The target was selenoprotein W from teleost fish (Teleostei), possibly a single domain of it.

Target sequence: MLEKKGQKNYGVEEVTVALFSGYASRYRDLAFEIKQAVPDAVVTGRTGRPSSFEVTLNGKLIYSKLQTHGFPDTKEVVMAIQKGSSGKEVAMVQKKEKSCVVQ

Starting minibinder: QNLLERRRKLKEIKEMFEEMFRNEEPLNEYIAEIKRENKSEEERKEKMNKLFDDMVKDFKDELSEEELEELKEFIKRKFRKQRRKYLKKVQ

This is the structural model for those sequences.
């Protein structure tokens, strides 16, 4: 399939997280929650630049730690991915987690 | 949690890091930046050790100290191999 734009979703959501490798545990926790809510999602982690935790859904950025200066609220990201899997438009997630460890 | 569950958890964490490191270009950029920004070998060693500590610190509640050191050595080995490959390319 070469035409992802404008086509209907066939039940495969591709989620990519580009992250500073020191955030690996946070990536694992988010990936687990996504898979619980959207079992067919393909969730991939990639090493990214310092301070990054950048979540994309089907190539579209839906959360950026570089922009918000905090980790995402997990429920909001999962809801955004669920929304995208139903074919609805997905806006950028702005809500940060309630952080107990902010550096 | 029992020892068997922790060994499975360590394996899963190692596999996660392996997946994250599959794309070699970000590793090469880390290596190049550390070399460029730190002129003495002592400074480079300190910067690398801090990087590895940061990578594993969030797993302290999930792994024993022995398992944390095993994970850290696993990551060090990946970086050592990648540094050797990168340095050959720039010759």

All structures and outcomes described here were computed, and none was measured in an experiment.

The first step was L68→K, in the binder's fourth helix, where the leucine had no steady contact with the target. The variant was flagged as probably binding more loosely than the starting design. It could not be placed reliably on the target, which the contacts did not explain, and L68 was kept.

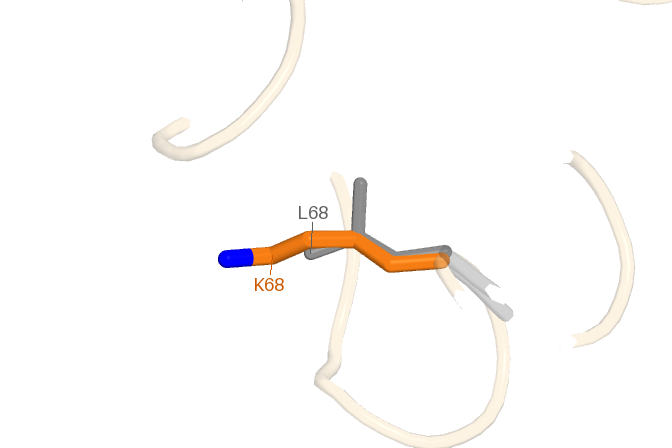
L68→K overlaid on the earlier pose, with the old side chain gray, the new one orange and no target residue (blue in these close-ups) near enough to draw. Dashes in these pictures mark polar contacts in a single prediction; some don't hold up in repeat predictions, and the text doesn't count them.

Next came D54→Q and D58→T together. D54, in the third helix, grazed target G22, while D58, in the following loop, hydrogen-bonded to target S25. With both introduced, the design became a weaker binder in the prediction. Its position on the target was uncertain. Losing the bond to S25 may have mattered, but this step could not separate the substitutions.

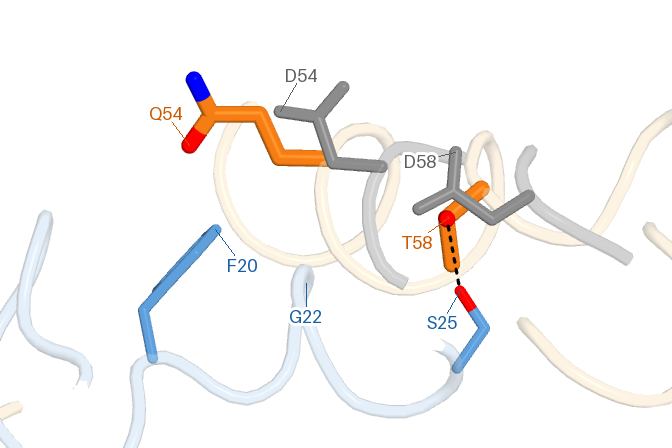
D54→Q and D58→T with target F20, G22 and S25.

F17→Y added a hydroxyl to a first-helix ring that rested against target A24. Predicted engagement of the target waned, and no dependable binding mode emerged. A polar group may be hard to accommodate beside the alanine's methyl group.

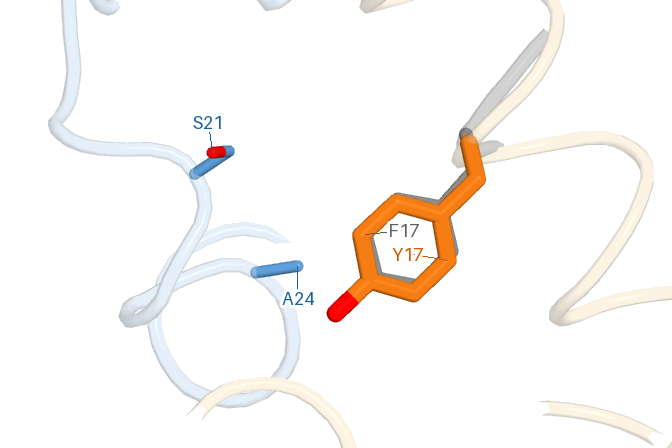
F17→Y with target S21 and A24.

E62→N replaced a loop glutamate that formed a salt bridge with target R28. The computed effect on binding was unfavorable, and the complex was poorly defined. Asparagine is shorter and uncharged, so it probably could not make up for the lost pairing with arginine.

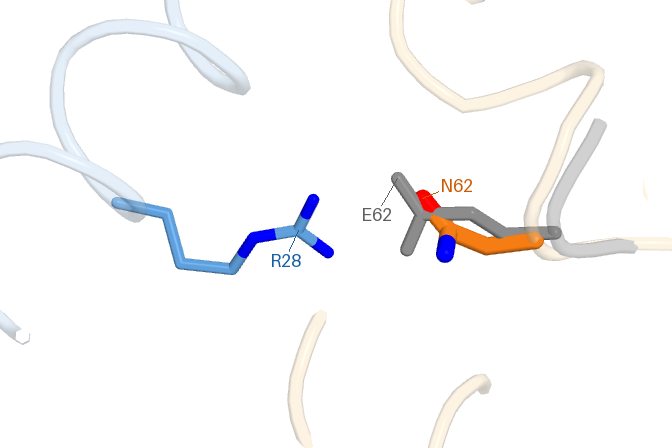
E62→N overlaid on the earlier pose, with target R28.

D58→E kept the charge but lengthened the side chain that hydrogen-bonded to target S25. This variant was flagged as probably looser than the best design so far, still the starting one. It had no reliable placement. Charge alone seemed insufficient here, and the bond may depend on aspartate's shorter reach.

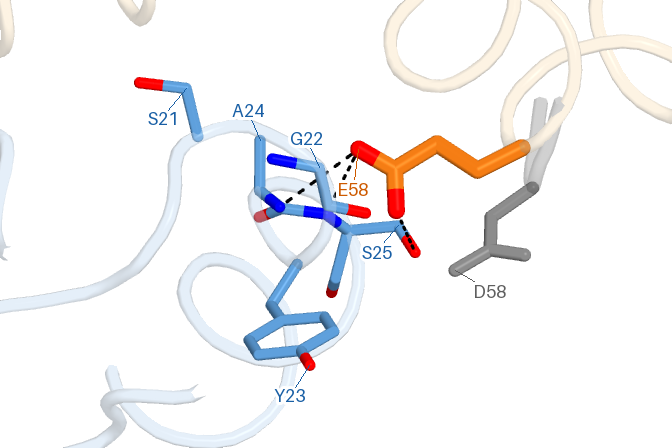
D58→E with target S21, G22, Y23, A24 and S25.

D54→Q was then tried alone, removing the charge from the residue that brushed target G22. Once it was introduced, predicted binding became weaker, with no trustworthy pose. So light a contact did not explain the loss, but the result meant that the earlier pair's outcome could not be pinned on D58→T.

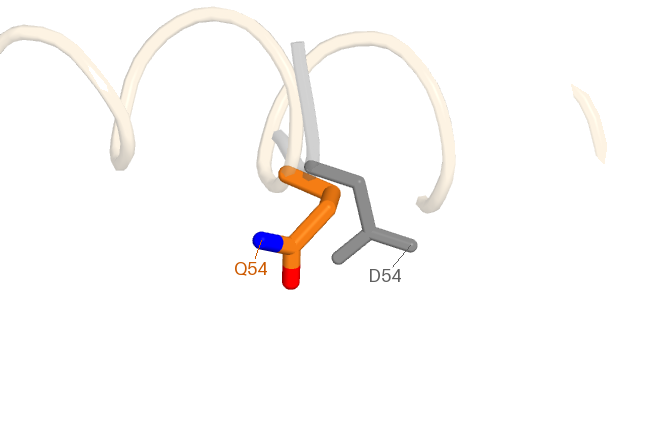
D54→Q overlaid on the earlier pose, with no target residue near enough to draw.

F21→W enlarged a first-helix ring that only skimmed target S21 and T47. Modelled engagement waned, and the binder's placement became uncertain. The larger indole may not have fitted the space that phenylalanine occupied.

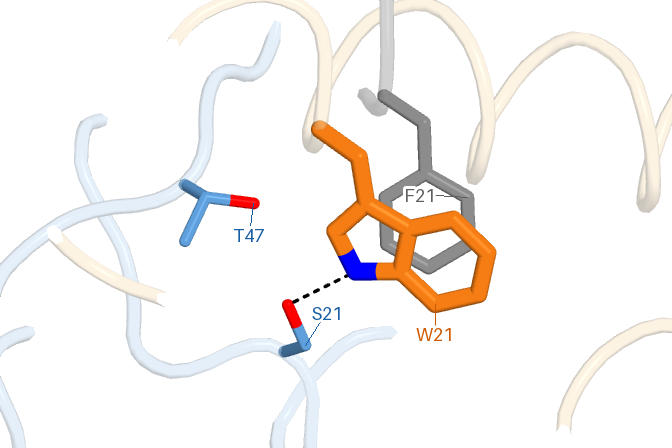
F21→W with target S21 and T47.

M20→I changed a first-helix methionine that lay against target L19, S21, A24 and G45 and hydrogen-bonded through its backbone to target T47. The predicted effect on binding was strongly favorable, and the variant became the best design so far.

The isoleucine sat against the target strand at G45, R46 and T47, kept the existing hydrogen bond and added a backbone-to-backbone one with T47. Nearby, binder E19 gained a hydrogen bond to target Y27, and binder F21 settled against target S21. The shorter, branched side chain probably let this end of the helix lie closer to the strand.

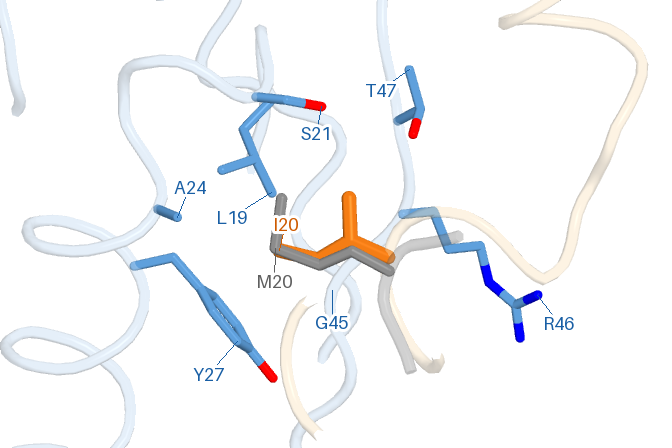
M20→I with target L19, S21, A24, Y27, G45, R46 and T47.

E19→K reversed the charge next to the new isoleucine. The glutamate hydrogen-bonded to target Y27 and to the backbone of target G45, and leaned on target T44. The variant was flagged as probably far looser than the best design so far. Lysine retained only a faint contact with G45, likely because its charged amine cannot accept hydrogen bonds as a carboxylate does.

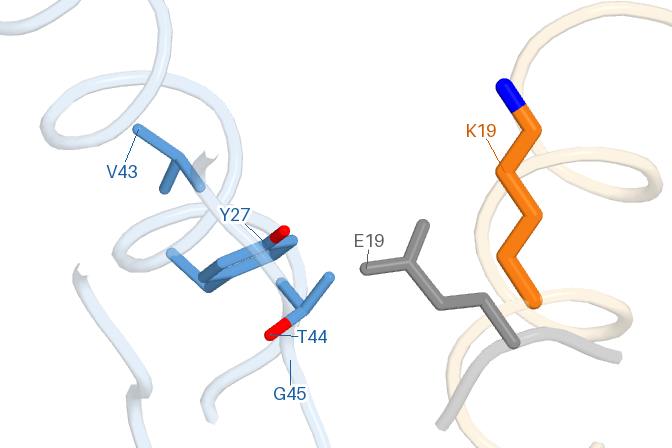
E19→K with target Y27, V43, T44 and G45.

L27→M altered a second-helix residue that lightly touched target T47. With methionine in place, the design became a weaker binder by prediction. The light touch remained, so the contacts offered no explanation.

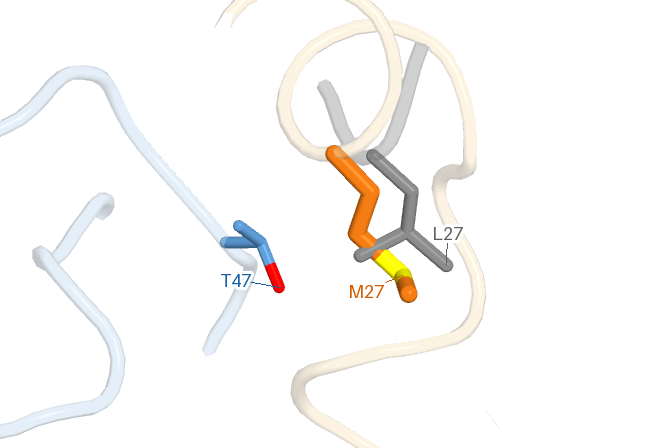
L27→M with target T47.

Y30→F removed a hydroxyl in the second helix. The tyrosine lay against target F20, T47 and P50 and hydrogen-bonded to the backbone of target G48. Predicted engagement intensified, and the substitution was carried forward alongside I20.

The phenylalanine stayed against F20 without the hydrogen bond. Binder E33 gained contact with target P50, while binder I20 stopped resting its side chain on target T47. The hydroxyl's bond may not have repaid the cost of removing it from water, leaving a plain ring better suited to the nonpolar surface of F20.

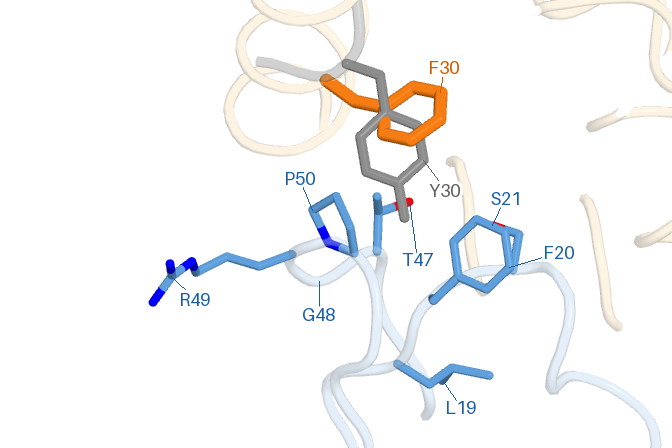
Y30→F with target L19, F20, S21, T47, G48, R49 and P50.

F17→Y was tried again on this background, where the phenylalanine still rested on target A24. Its computed effect on binding was strongly unfavorable. The tyrosine kept that contact and hydrogen-bonded to the backbone of target S21, but binder F59 lost its own contact with A24. The hydroxyl may have disturbed the nonpolar packing around the alanine at a cost that the new bond did not cover.

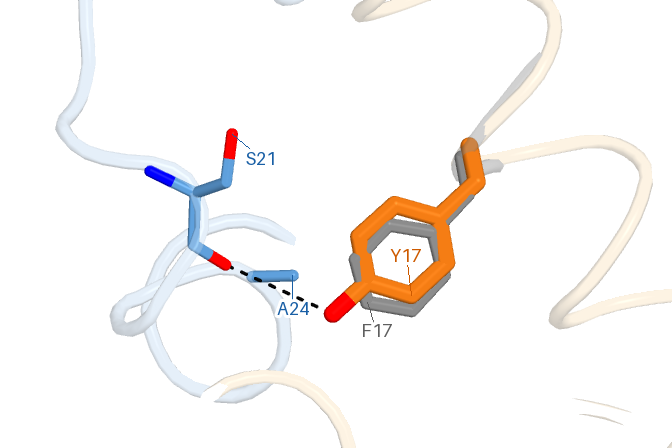
F17→Y with target S21 and A24.

L51→Y put an aromatic ring in place of a third-helix leucine that nestled against target F20. The variant was flagged as probably binding far more loosely, and it could not be positioned with confidence. Tyrosine may have been too bulky or too polar for a spot already shared with binder F30.

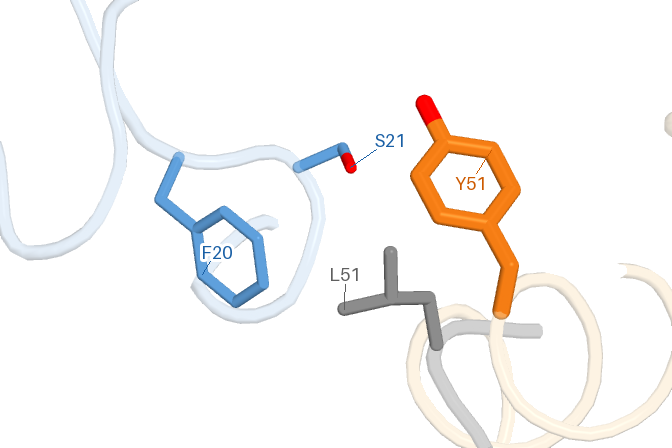
L51→Y with target F20 and S21.

F21→M exchanged the ring lying against target S21 for a flexible chain. Once it was introduced, the design was expected to bind much more weakly. Methionine lost the contact with S21 and only grazed target T47. Together with the tryptophan result, this suggested that the site suited the particular size and shape of phenylalanine.

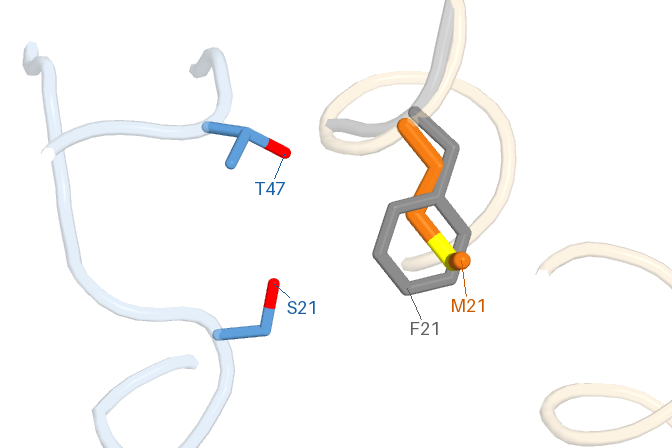
F21→M with target S21 and T47.

D58→L replaced the aspartate that both touched and hydrogen-bonded to target S25. Modelled engagement waned sharply, and no reliable pose was found. Leucine is similarly branched but cannot hydrogen-bond through its side chain. Since glutamate had also fared worse, the position seemed to need both polarity and the right length.

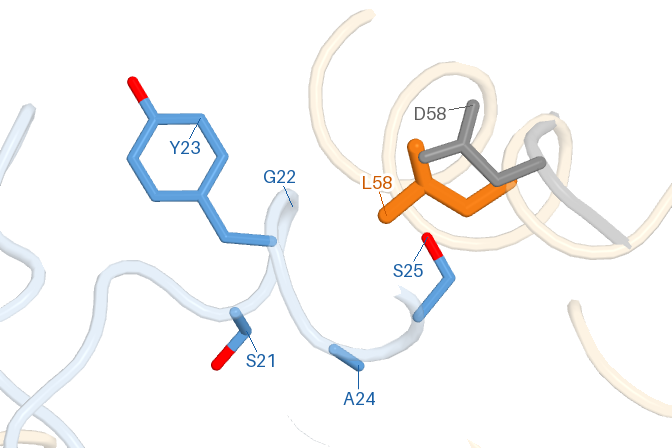
D58→L overlaid on the earlier pose, with target S21, G22, Y23, A24 and S25.

P26→G and D54→Q were then made together. The proline, in the second helix, rested on target T47, and the aspartate brushed target G22. The pair's predicted effect on binding was favorable, and both substitutions joined I20 and F30 in the best design so far.

Glycine only skimmed target R46 and T47, while glutamine reached target F20. Binder N23 now lay against target R46 and hydrogen-bonded to it, and binder F17 gained contact with target S21. Removing the proline may have let the adjoining loop approach R46, and glutamine may have added cover over F20. Neither could be credited alone, particularly as D54→Q by itself had weakened the starting design's predicted binding.

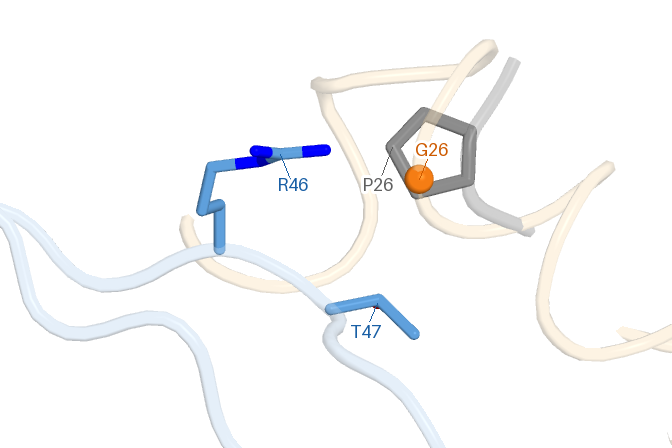
P26→G with target R46 and T47.

I20→M restored the original methionine. By then the isoleucine lay against target L19, G45 and R46, with its backbone still hydrogen-bonded to target T47. The reversion was flagged as probably far looser than the best design so far, and its placement was unreliable. This supported the inference that a compact, branched side chain helped seat the binder against the strand.

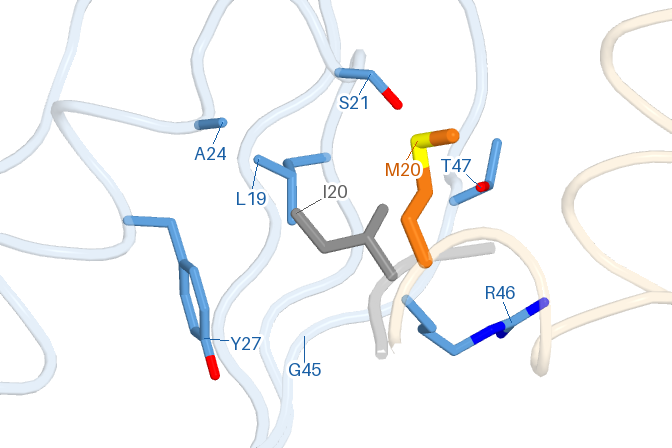
I20→M overlaid on the earlier pose, with target L19, S21, A24, Y27, G45, R46 and T47.

I20→M was also combined with G26→E, changing both the isoleucine on the target strand and the glycine that skimmed target R46 and T47. With both introduced, the design became a much weaker binder in the prediction, without a well-defined complex. Glutamate might in principle pair with R46, but there was no sign of a rescue. I20→M alone had already caused a large drop, so the glutamate's own effect remained unknown.

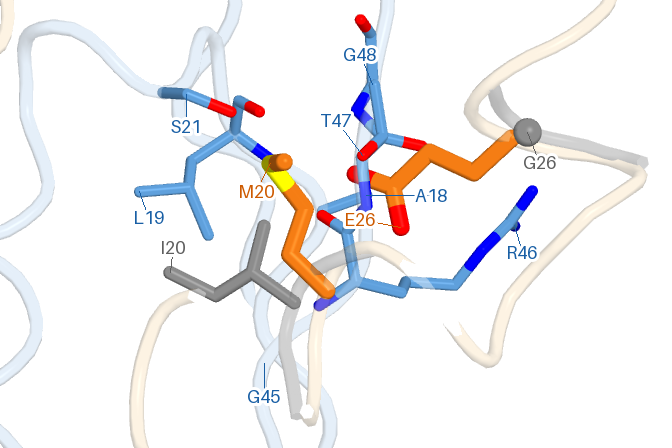
I20→M and G26→E overlaid on the earlier pose, with target A18, L19, S21, G45, R46, T47 and G48.

The best design overall carried M20→I, P26→G, Y30→F and D54→Q. It was predicted to bind far better than the starting design, with a confidently modelled interface.

Final minibinder: QNLLERRRKLKEIKEMFEEIFRNEEGLNEFIAEIKRENKSEEERKEKMNKLFDQMVKDFKDELSEEELEELKEFIKRKFRKQRRKYLKKVQ

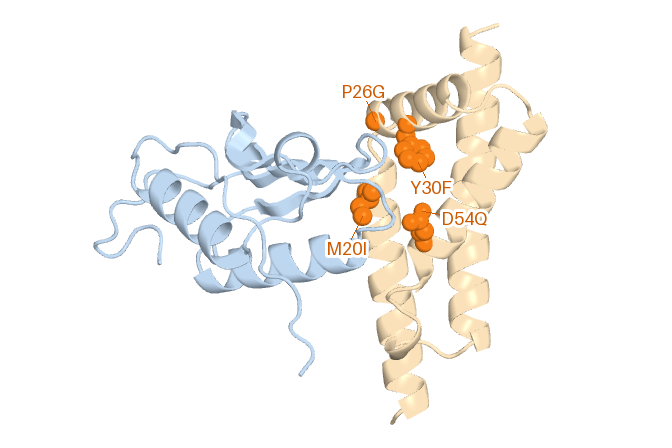
The whole final complex, with the target pale blue, the binder pale orange and the side chains that differ from the start as orange spheres.

Against this target, the predictions favored a binder seated closely on the strand from T44 to T47. Isoleucine at binder position 20 gave the largest predicted gain, with its backbone bonded to target T47. It was flanked by binder E19, which bonded to target Y27 and G45, and binder N23, which bonded to target R46. Glycine at binder position 26 and glutamine at 54 were favored only as a pair.

Much of the remaining interface called for nonpolar side chains of the right size. Binder F30 and L51 covered target F20, binder F17 and F21 met target S21, and binder F17 and F59 rested on target A24. Binder M16 and M55 added contact around the same region, though these methionines and F59 were never varied. Acidic residues suited the polar sites, with binder D58 at target S25, binder E62 at target R28 and the untested binder E33 at target R49.

On the binder, the predictions argued against methionine at 20, tyrosine at 17, 30 or 51, a larger ring or flexible chain at 21, a positive charge at 19, a longer or nonpolar residue at 58, and trading the charge at 62 for asparagine. They also favored keeping L27 and L68 despite their little or no contact with the target. An extra hydrogen bond was no guarantee of better predicted binding, since at both 17 and 30 phenylalanine outperformed a tyrosine that made one.